# Residue replacements in a minibinder against a bacterial hemin receptor

Target, a bacterial hemin receptor: MTLSTHQIDLIQSSFTSAIVASDEVAATFYARLFELDPSLRHLFKGDMYAQGIKLMQLLGVLVAGLYELESHLVPAIEGLGQRHVHYGVKPEDYGTVGQALLWALDETLGSEFTPEVRDAWTEVYGIVVQVITERVYGAQKPI

Starting binder: SREAELRARIAELEAERSKISREWPEAMRELHRRGEATPETIDELKKEYGPEYAAINKKIRELERQL

Folding the sequences together gives this model.
Amino acid sequence: MTLSTHQIDLIQSSFTSAIVASDEVAATFYARLFELDPSLRHLFKGDMYAQGIKLMQLLGVLVAGLYELESHLVPAIEGLGQRHVHYGVKPEDYGTVGQALLWALDETLGSEFTPEVRDAWTEVYGIVVQVITERVYGAQKPI
Amino acid sequence: SREAELRARIAELEAERSKISREWPEAMRELHRRGEATPETIDELKKEYGPEYAAINKKIRELERQL
Repeated sequence: MTLSTHQIDLIQSSFTSAIVASDEVAATFYARLFELDPSLRHLFKGDMYAQGIKLMQLLGVLVAGLYELESHLVPAIEGLGQRHVHYGVKPEDYGTVGQALLWALDETLGSEFTPEVRDAWTEVYGIVVQVITERVYGAQKPI
Repeated sequence: SREAELRARIAELEAERSKISREWPEAMRELHRRGEATPETIDELKKEYGPEYAAINKKIRELERQL
């Protein structure tokens, strides 16, 4: 799985629209996530508004670094995944999270979320999940 | 005509928005190249670019409703 330069440009450009509406994206994301799987609510303790702000800020850091995915983002994604294992997130939960994320972007961006934009976001999310599942969950077996 | 005038105004606003859509991601990439892309610096870029971008989008939607 790789991102093309065009796909990176689509993600970075569409992210400007998403972060402008970040409260709406985050609220829509959590509403959809819990609609798809109500049991996930226990993973999100504390202030959901503050967690939404943090989600959008962390997405921004990811998006800013997409041109240097292997050198900088993969190690950061591994760290994020390790923290989620600690909180009890399972590998299959990332599928539900991805559906909720793409749905929230679609709802918030409207016509700006073209098939090309959707495919780019789907690809980057797939890379994130692949890194987490292979390097964090696959590596949990003790040496 | 009124429709032609509205479409011309929308096109001007879309051009202004396109400039921000190029500049904002470049600023994000520059932060990353400097090793300075953090949640805090991403938020500072939102404060710098966000209000104008949102205002342009709102104006475009208002004009589109009149078509």

All structures and binding effects described here were computed predictions, not measurements.

## His32 to Phe and Ala37 to Asp

In the first trial, the binder replacements His32 to Phe and Ala37 to Asp appeared to impair predicted binding. They put an aromatic ring in helix 1 and a negative charge in the loop. Neither design could be placed reliably on the target, so contacts offered no explanation. The starting binder remained the baseline.

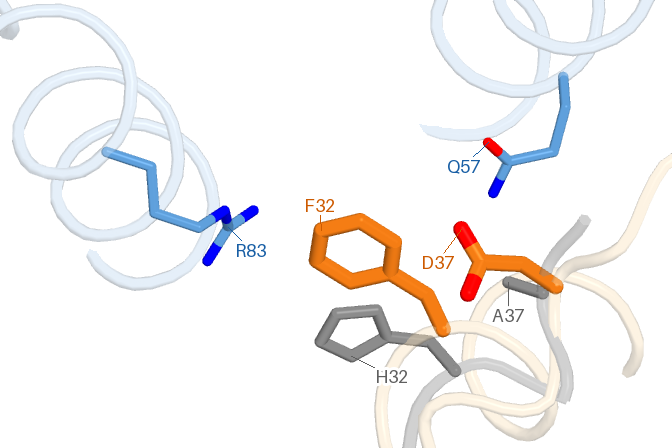
His32 to Phe and Ala37 to Asp near target Gln57 and Arg83, with the old binder laid onto the new pose, old side chains gray, new ones orange and target residues blue. Here and below, any dashes link polar atoms that lie close in one sampled model; the text goes by what most predictions agree on, which may be fewer bonds.

## Arg33 to His and Asn57 to Leu

When Arg33 to His and Asn57 to Leu were introduced, predicted affinity rose, and the variant became the baseline. The binder now had a defined pose, although its His33 only grazed target Glu68 and its Leu57 made no stable contact. Leucine favors helices more than asparagine does and may have steadied helix 2, but the contacts did not explain the gain.

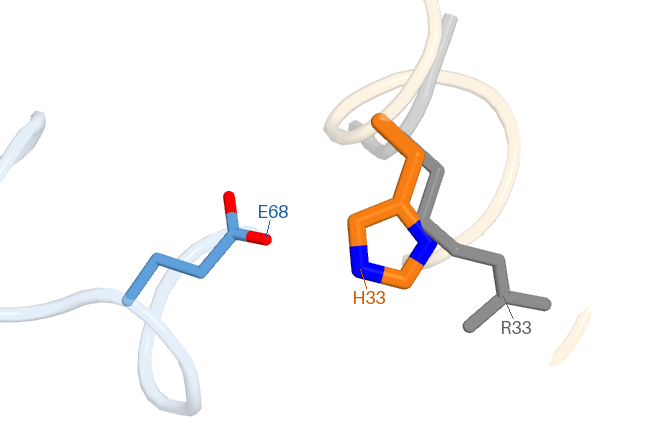
Arg33 to His, shown with target Glu68.

## Pro39 to Trp and Tyr53 to Met

This trial examined Pro39 to Trp with Tyr53 to Met, which diminished predicted binding. In helix 2 of the baseline, Pro39 rested on target Gln57 and Val61, while Tyr53 hydrogen-bonded to target Ser17 and packed against it and Val20. The variant had no reliable pose and was discarded. Either the bulk of tryptophan or the loss of the tyrosine contacts could have been responsible.

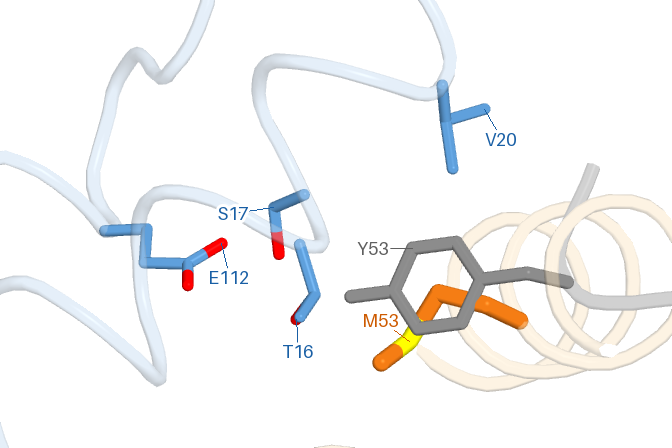
Tyr53 to Met, shown with target Thr16, Ser17, Val20 and Glu112.

## Ile42 to Phe

Ile42 to Phe, in helix 2, seemed to help predicted binding and was retained. The isoleucine had lain against target Gly60 and Val61, whereas the phenylalanine packed on target Ile19, Met56 and Gln57. The pose shifted: binder Trp24 left target Val20 for Phe15 and a hydrogen bond to Thr16, and binder Met28 lost target Phe15 and Val63. The larger ring probably fitted this mostly hydrophobic patch better.

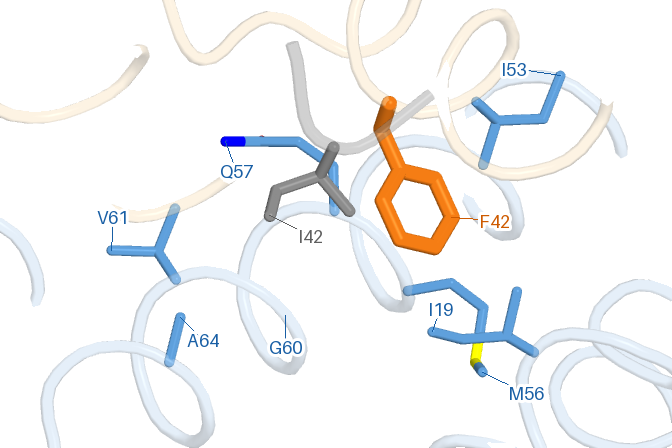
Ile42 to Phe, shown with target Ile19, Met56, Gln57, Gly60 and Val61.

## Ser21 to Asp and Tyr53 to Ile

Ser21 to Asp and Tyr53 to Ile left the design a stronger predicted binder, and both entered the baseline. In helix 1, Ser21 had merely packed on target Ser13; the aspartate added hydrogen bonds to target Ser13 and Thr16, whose hydroxyls suit a carboxylate. Binder Ile53 kept the tyrosine's packing on target Thr16 and Val20 but lost target Ser17. Binder Arg17 also gained a hydrogen bond to the target Ser13 backbone. The new polar contacts may have outweighed the loss, though neither replacement was isolated.

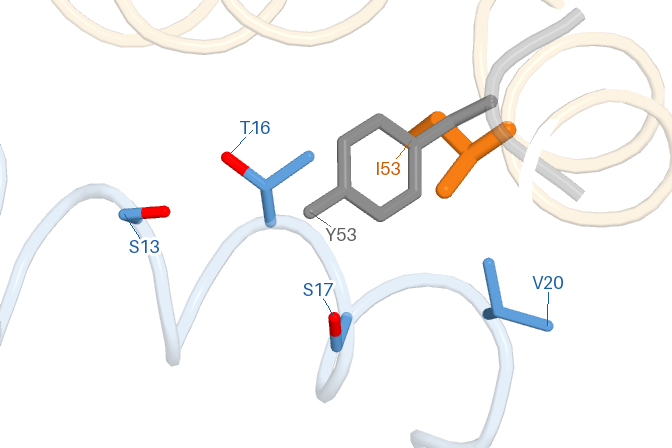
Tyr53 to Ile, shown with target Ser13, Thr16, Ser17 and Val20.

## Pro39 to Tyr and Leu45 to Lys

Swapping in Pro39 to Tyr and Leu45 to Lys was predicted to give a much weaker binder, so the baseline stood. Binder Pro39 had packed on target Lys54, and binder Leu45 had brushed target Ile19. The variant could not be positioned with confidence. A large ring at the start of helix 2 or a charge beside a hydrophobic surface might each have disrupted the fit.

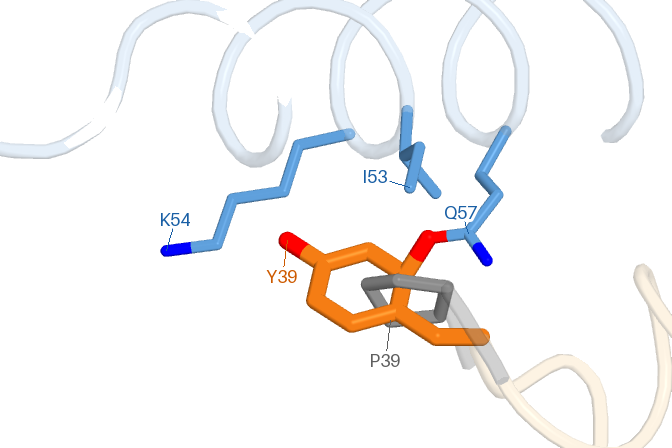
Pro39 to Tyr, shown with target Ile53, Lys54 and Gln57.

## Pro39 to Ser and Ala54 to Asp

Pro39 to Ser and Ala54 to Asp appeared to impair predicted binding and were not kept. The serine traded proline's packing on target Lys54 for glancing contacts with target Ile53, Lys54 and Gln57. Binder Asp54 pressed on target Val20, which the alanine had only skimmed. Looser packing and a carboxylate against a nonpolar side chain were both plausible costs.

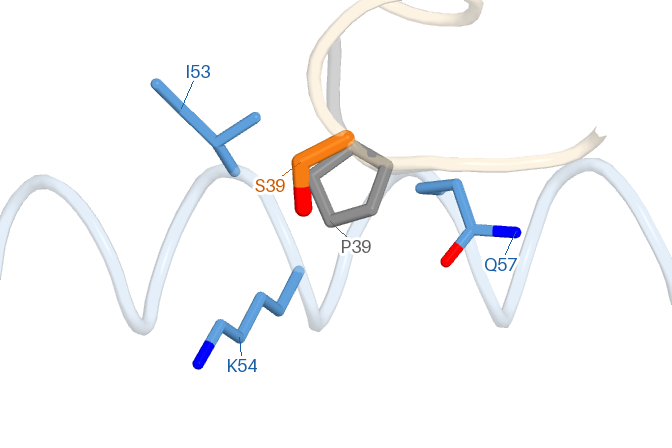
Pro39 to Ser, shown with target Ile53, Lys54 and Gln57.

## Asp21 to Glu and Met28 to Gln

With Asp21 to Glu and Met28 to Gln in the binder, predicted affinity fell sharply, and the baseline was unchanged. The longer glutamate still hydrogen-bonded to target Ser13 but no longer to Thr16, and binder Arg17 lost its bond to the target backbone. The glutamine covered target Gly60, Val61 and Ala64 as the methionine had, but a polar amide probably suited that nonpolar surface less well.

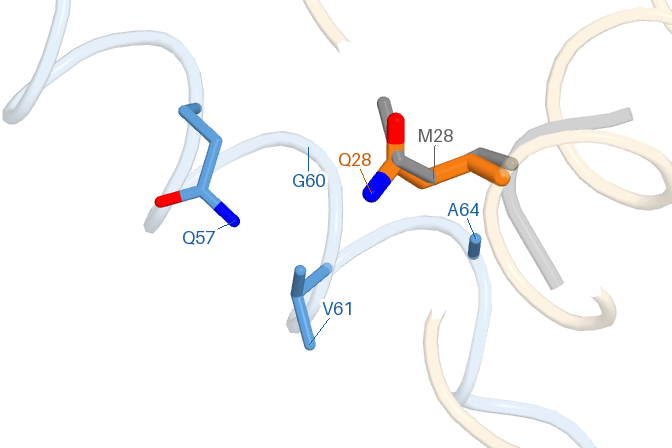
Met28 to Gln, shown with target Gln57, Gly60, Val61 and Ala64.

## Asp21 to Ser and Ala37 to Lys

The next trial examined Asp21 to Ser with Ala37 to Lys; predicted binding was greatly diminished, and both were dropped. The serine kept a hydrogen bond to target Thr16 but lost target Ser13. In the binder loop, the backbone of Ala37 had hydrogen-bonded to target Gln57, whereas the lysine made no lasting contact. Losing polar anchors at separate sites may have outweighed the extra packing gained by binder Trp24 and Phe42.

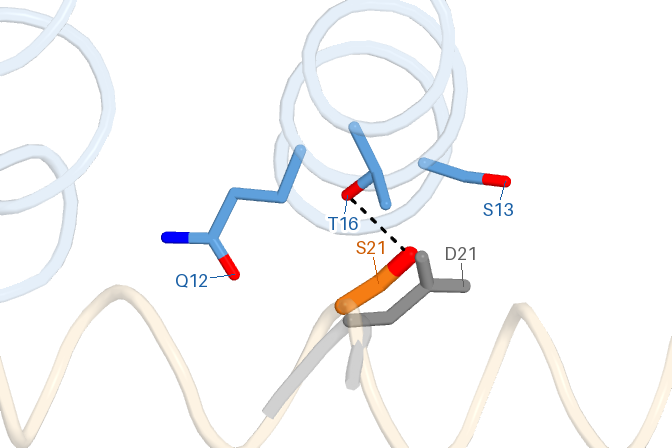
Asp21 to Ser, shown with target Gln12, Ser13 and Thr16.

## His32 to Ala

His32 to Ala seemed to matter little for predicted binding, and the baseline was kept. The histidine had packed on target Val61 and His72, while the alanine scarcely reached Val61. Binder Trp24 also lost target Gln12. These contacts apparently contributed little.

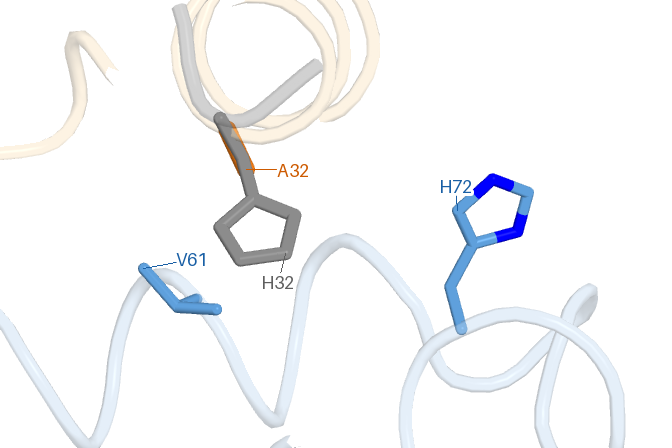
His32 to Ala, shown with target Val61 and His72.

## His33 to Arg and Pro39 to Phe

His33 to Arg and Pro39 to Phe left the design a far weaker predicted binder and were rejected. Binder His33 had no persistent contact in this baseline, while binder Pro39 packed on target Lys54. The variant lacked a dependable pose, again suggesting that position 39 had no room for an aromatic ring. However, the restored arginine had also been present in the unplaced starting design and could have contributed.

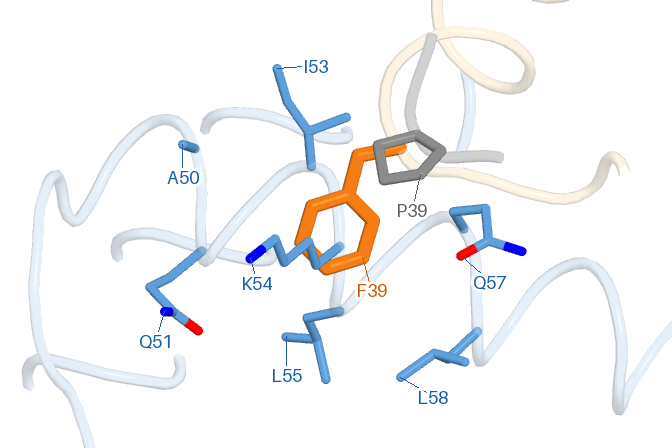
Pro39 to Phe near target Ile53, Lys54 and Gln57, with the variant laid onto the earlier design's pose.

## Thr38 to Leu and Pro39 to Tyr

Swapping in Thr38 to Leu and Pro39 to Tyr was expected to weaken binding greatly, and neither was carried forward. Binder Thr38 had lightly touched target Gln57, next to the proline's contact with target Lys54. No reliable pose emerged. Threonine followed by proline often initiates a helix, so the replacements may have disturbed the start of helix 2 as well as crowding the target.

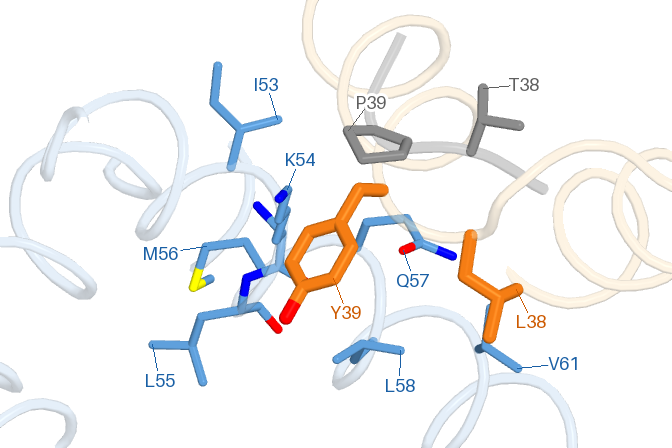
Thr38 to Leu and Pro39 to Tyr near target Lys54 and Gln57, with the variant laid onto the earlier design's pose.

## Pro25 to Ile and His32 to Ala

Pro25 to Ile with His32 to Ala appeared to improve predicted binding, giving a new baseline. The isoleucine kept proline's packing on target Gln12 and Ala64 and added Thr16; the alanine retained target Val61 but not His72. Binder Arg17 and His33 gained hydrogen bonds to target Thr16 and Glu68, respectively, while binder Asp21 lost its bond to target Ser13. Because His32 to Ala alone had been neutral, the gain probably came from Ile25, which offered more hydrophobic surface and removed a proline from within helix 1.

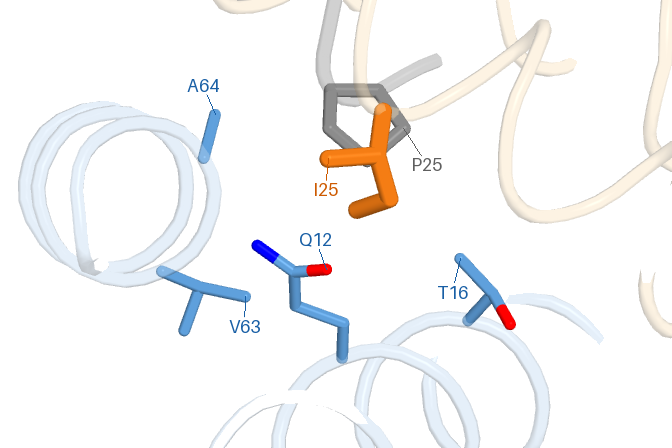
Pro25 to Ile, shown with target Gln12, Thr16, Val63 and Ala64.

## Asp21 to Gln and Ile25 to Pro

When Asp21 to Gln and Ile25 to Pro were introduced, predicted affinity dropped steeply, so the baseline stayed. The glutamine hydrogen-bonded to target Ser13 instead of Thr16, and the proline kept target Ala64 but lost Gln12 and Thr16. The salt bridge from binder Arg29 to target Glu68 also disappeared. Proline may have distorted helix 1, although its effect could not be separated from the loss of the carboxylate.

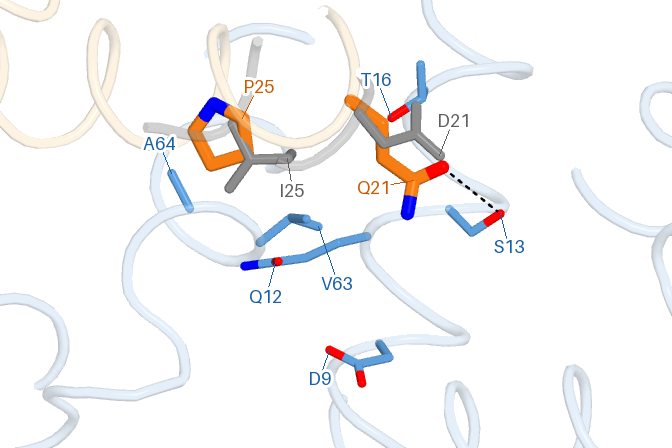
Asp21 to Gln and Ile25 to Pro, shown with target Gln12, Ser13, Thr16 and Ala64.

## Met28 to Gln and Arg29 to His

Met28 to Gln was examined here with Arg29 to His. The pair diminished predicted binding and was set aside. The methionine's packing on target Gly60 and Ala64 gave way to marginal contacts, and the histidine formed a hydrogen bond to target Glu68 in place of arginine's salt bridge. Weaker hydrophobic packing and the lost charge pair were both likely contributors.

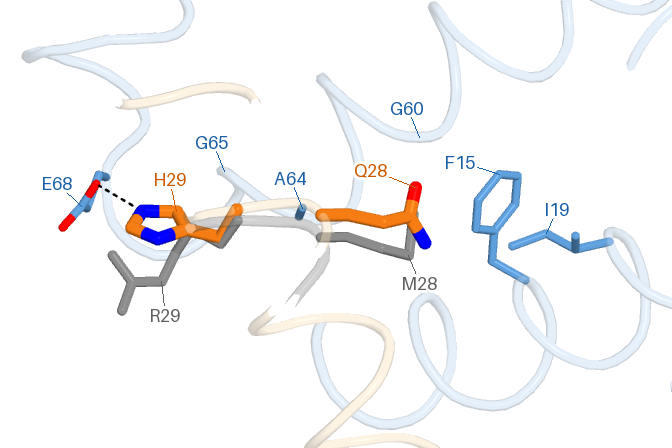
Met28 to Gln and Arg29 to His, shown with target Gly60, Ala64 and Glu68.

## Arg17 to Lys

Arg17 to Lys, in helix 1, seemed to help predicted binding and joined the baseline. The lysine preserved arginine's hydrogen bonds to target Thr16, Ser17 and the Ser13 backbone, and added one to the Ser13 side chain. Its compact ammonium group may have fitted this hydroxyl cluster better than the broad guanidinium. Binder Phe42 also left target Gly60 and gained packing on target Phe15, Ile19 and Met56.

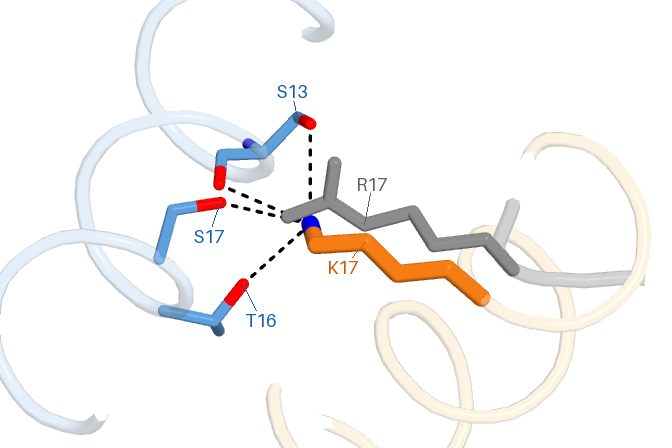
Arg17 to Lys, shown with target Ser13, Thr16 and Ser17.

## Lys17 to Asn and Asp21 to His

Lys17 to Asn and Asp21 to His left the design a much weaker predicted binder, and the baseline was retained. The asparagine, probably too short, kept none of lysine's hydrogen bonds to target Ser13, Thr16 and Ser17. The histidine still bonded to target Thr16 and added packing on target Ser17. The contacts therefore pointed toward the loss of lysine, though neither replacement was tested alone.

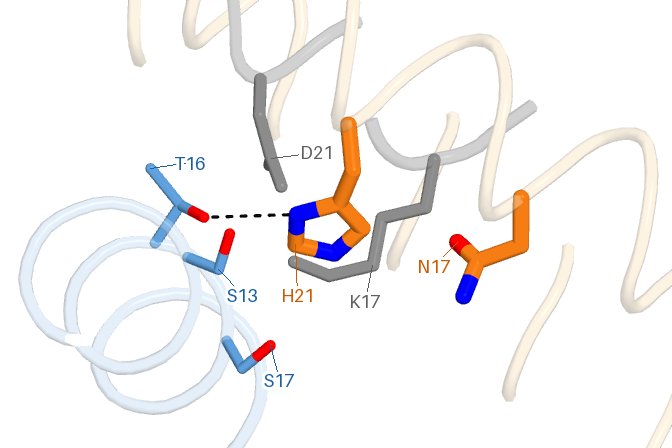
Lys17 to Asn and Asp21 to His, shown with target Ser13, Thr16 and Ser17.

## Phe42 to Leu and Leu57 to Ile

Swapping in Phe42 to Leu and Leu57 to Ile was predicted to leave a far weaker binder, and both were discarded. Binder Ile57 packed on target Ser17 as leucine had. Binder Leu42, however, abandoned target Phe15, Ile19, Met56 and Gln57 for Gly60, Val61 and Ala64, much like the original isoleucine. The pose shifted, and binder Lys17 lost its bonds to target Ser13 and Thr16. New salt bridges to target Glu112 and Asp9 did not compensate, suggesting that the aromatic ring helped hold the preferred orientation.

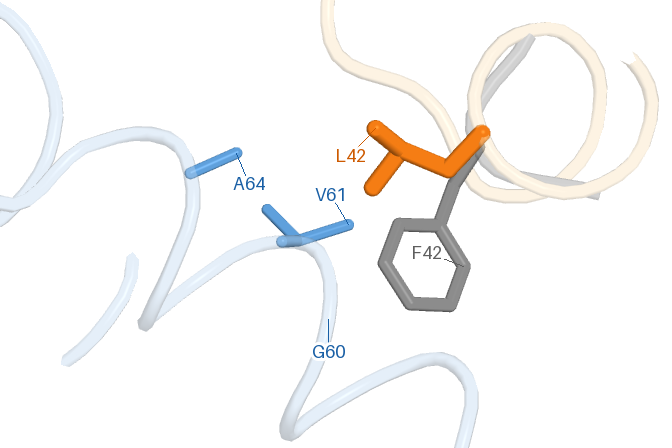
Phe42 to Leu near target Gly60, Val61 and Ala64, with the old binder laid onto the new pose.

## Final design and target preferences

The best design was the baseline established by Arg17 to Lys. It also carried Ser21 to Asp, Pro25 to Ile, His32 to Ala, Arg33 to His, Ile42 to Phe, Tyr53 to Ile and Asn57 to Leu. Its interface was modelled with confidence, and its predicted binding far exceeded that of the starting binder.

Final binder: SREAELRARIAELEAEKSKIDREWIEAMRELAHRGEATPETFDELKKEYGPEIAAILKKIRELERQL

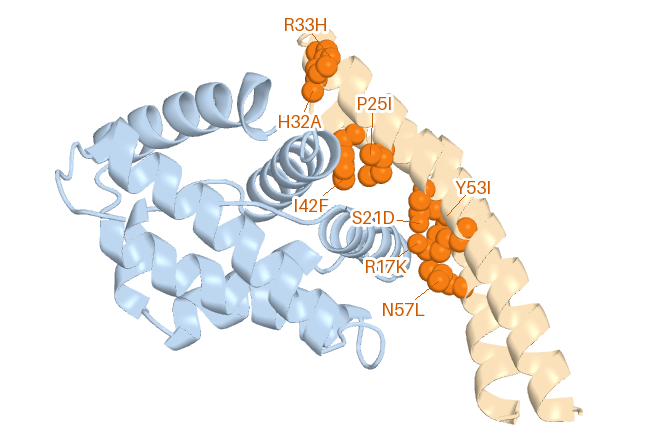
The final complex, with the target pale blue, the binder pale orange and side chains that differ from the start as orange spheres.

The predictions favored a hydrophobic center, with an aromatic ring at binder position 42 against target Phe15, Ile19, Met56 and Gln57. Nonpolar side chains surrounded it: binder Trp24 on target Thr16, Ile19 and Val20, binder Ile25 on target Gln12 and Ala64, binder Met28 on target Gly60, and binder Ile53 on target Val20. Alanine sufficed at binder position 32.

Around this center, the predictions favored lysine at binder position 17 and a short carboxylate at 21, facing the hydroxyls of target Ser13, Thr16 and Ser17. Binder Arg29 and His33 engaged target Glu68, binder Lys46 paired with target Asp23, and the backbone of binder Ala37 bonded to target Gln57.

The predictions disfavored replacing binder Pro39, especially with an aromatic residue, and exchanging binder Asp21. They also disfavored proline at binder position 25, glutamine at 28, asparagine at 17 and smaller aliphatic side chains at 42. Most of these cautions rested on paired replacements and were less certain than the isolated preferences for Phe42 and Lys17.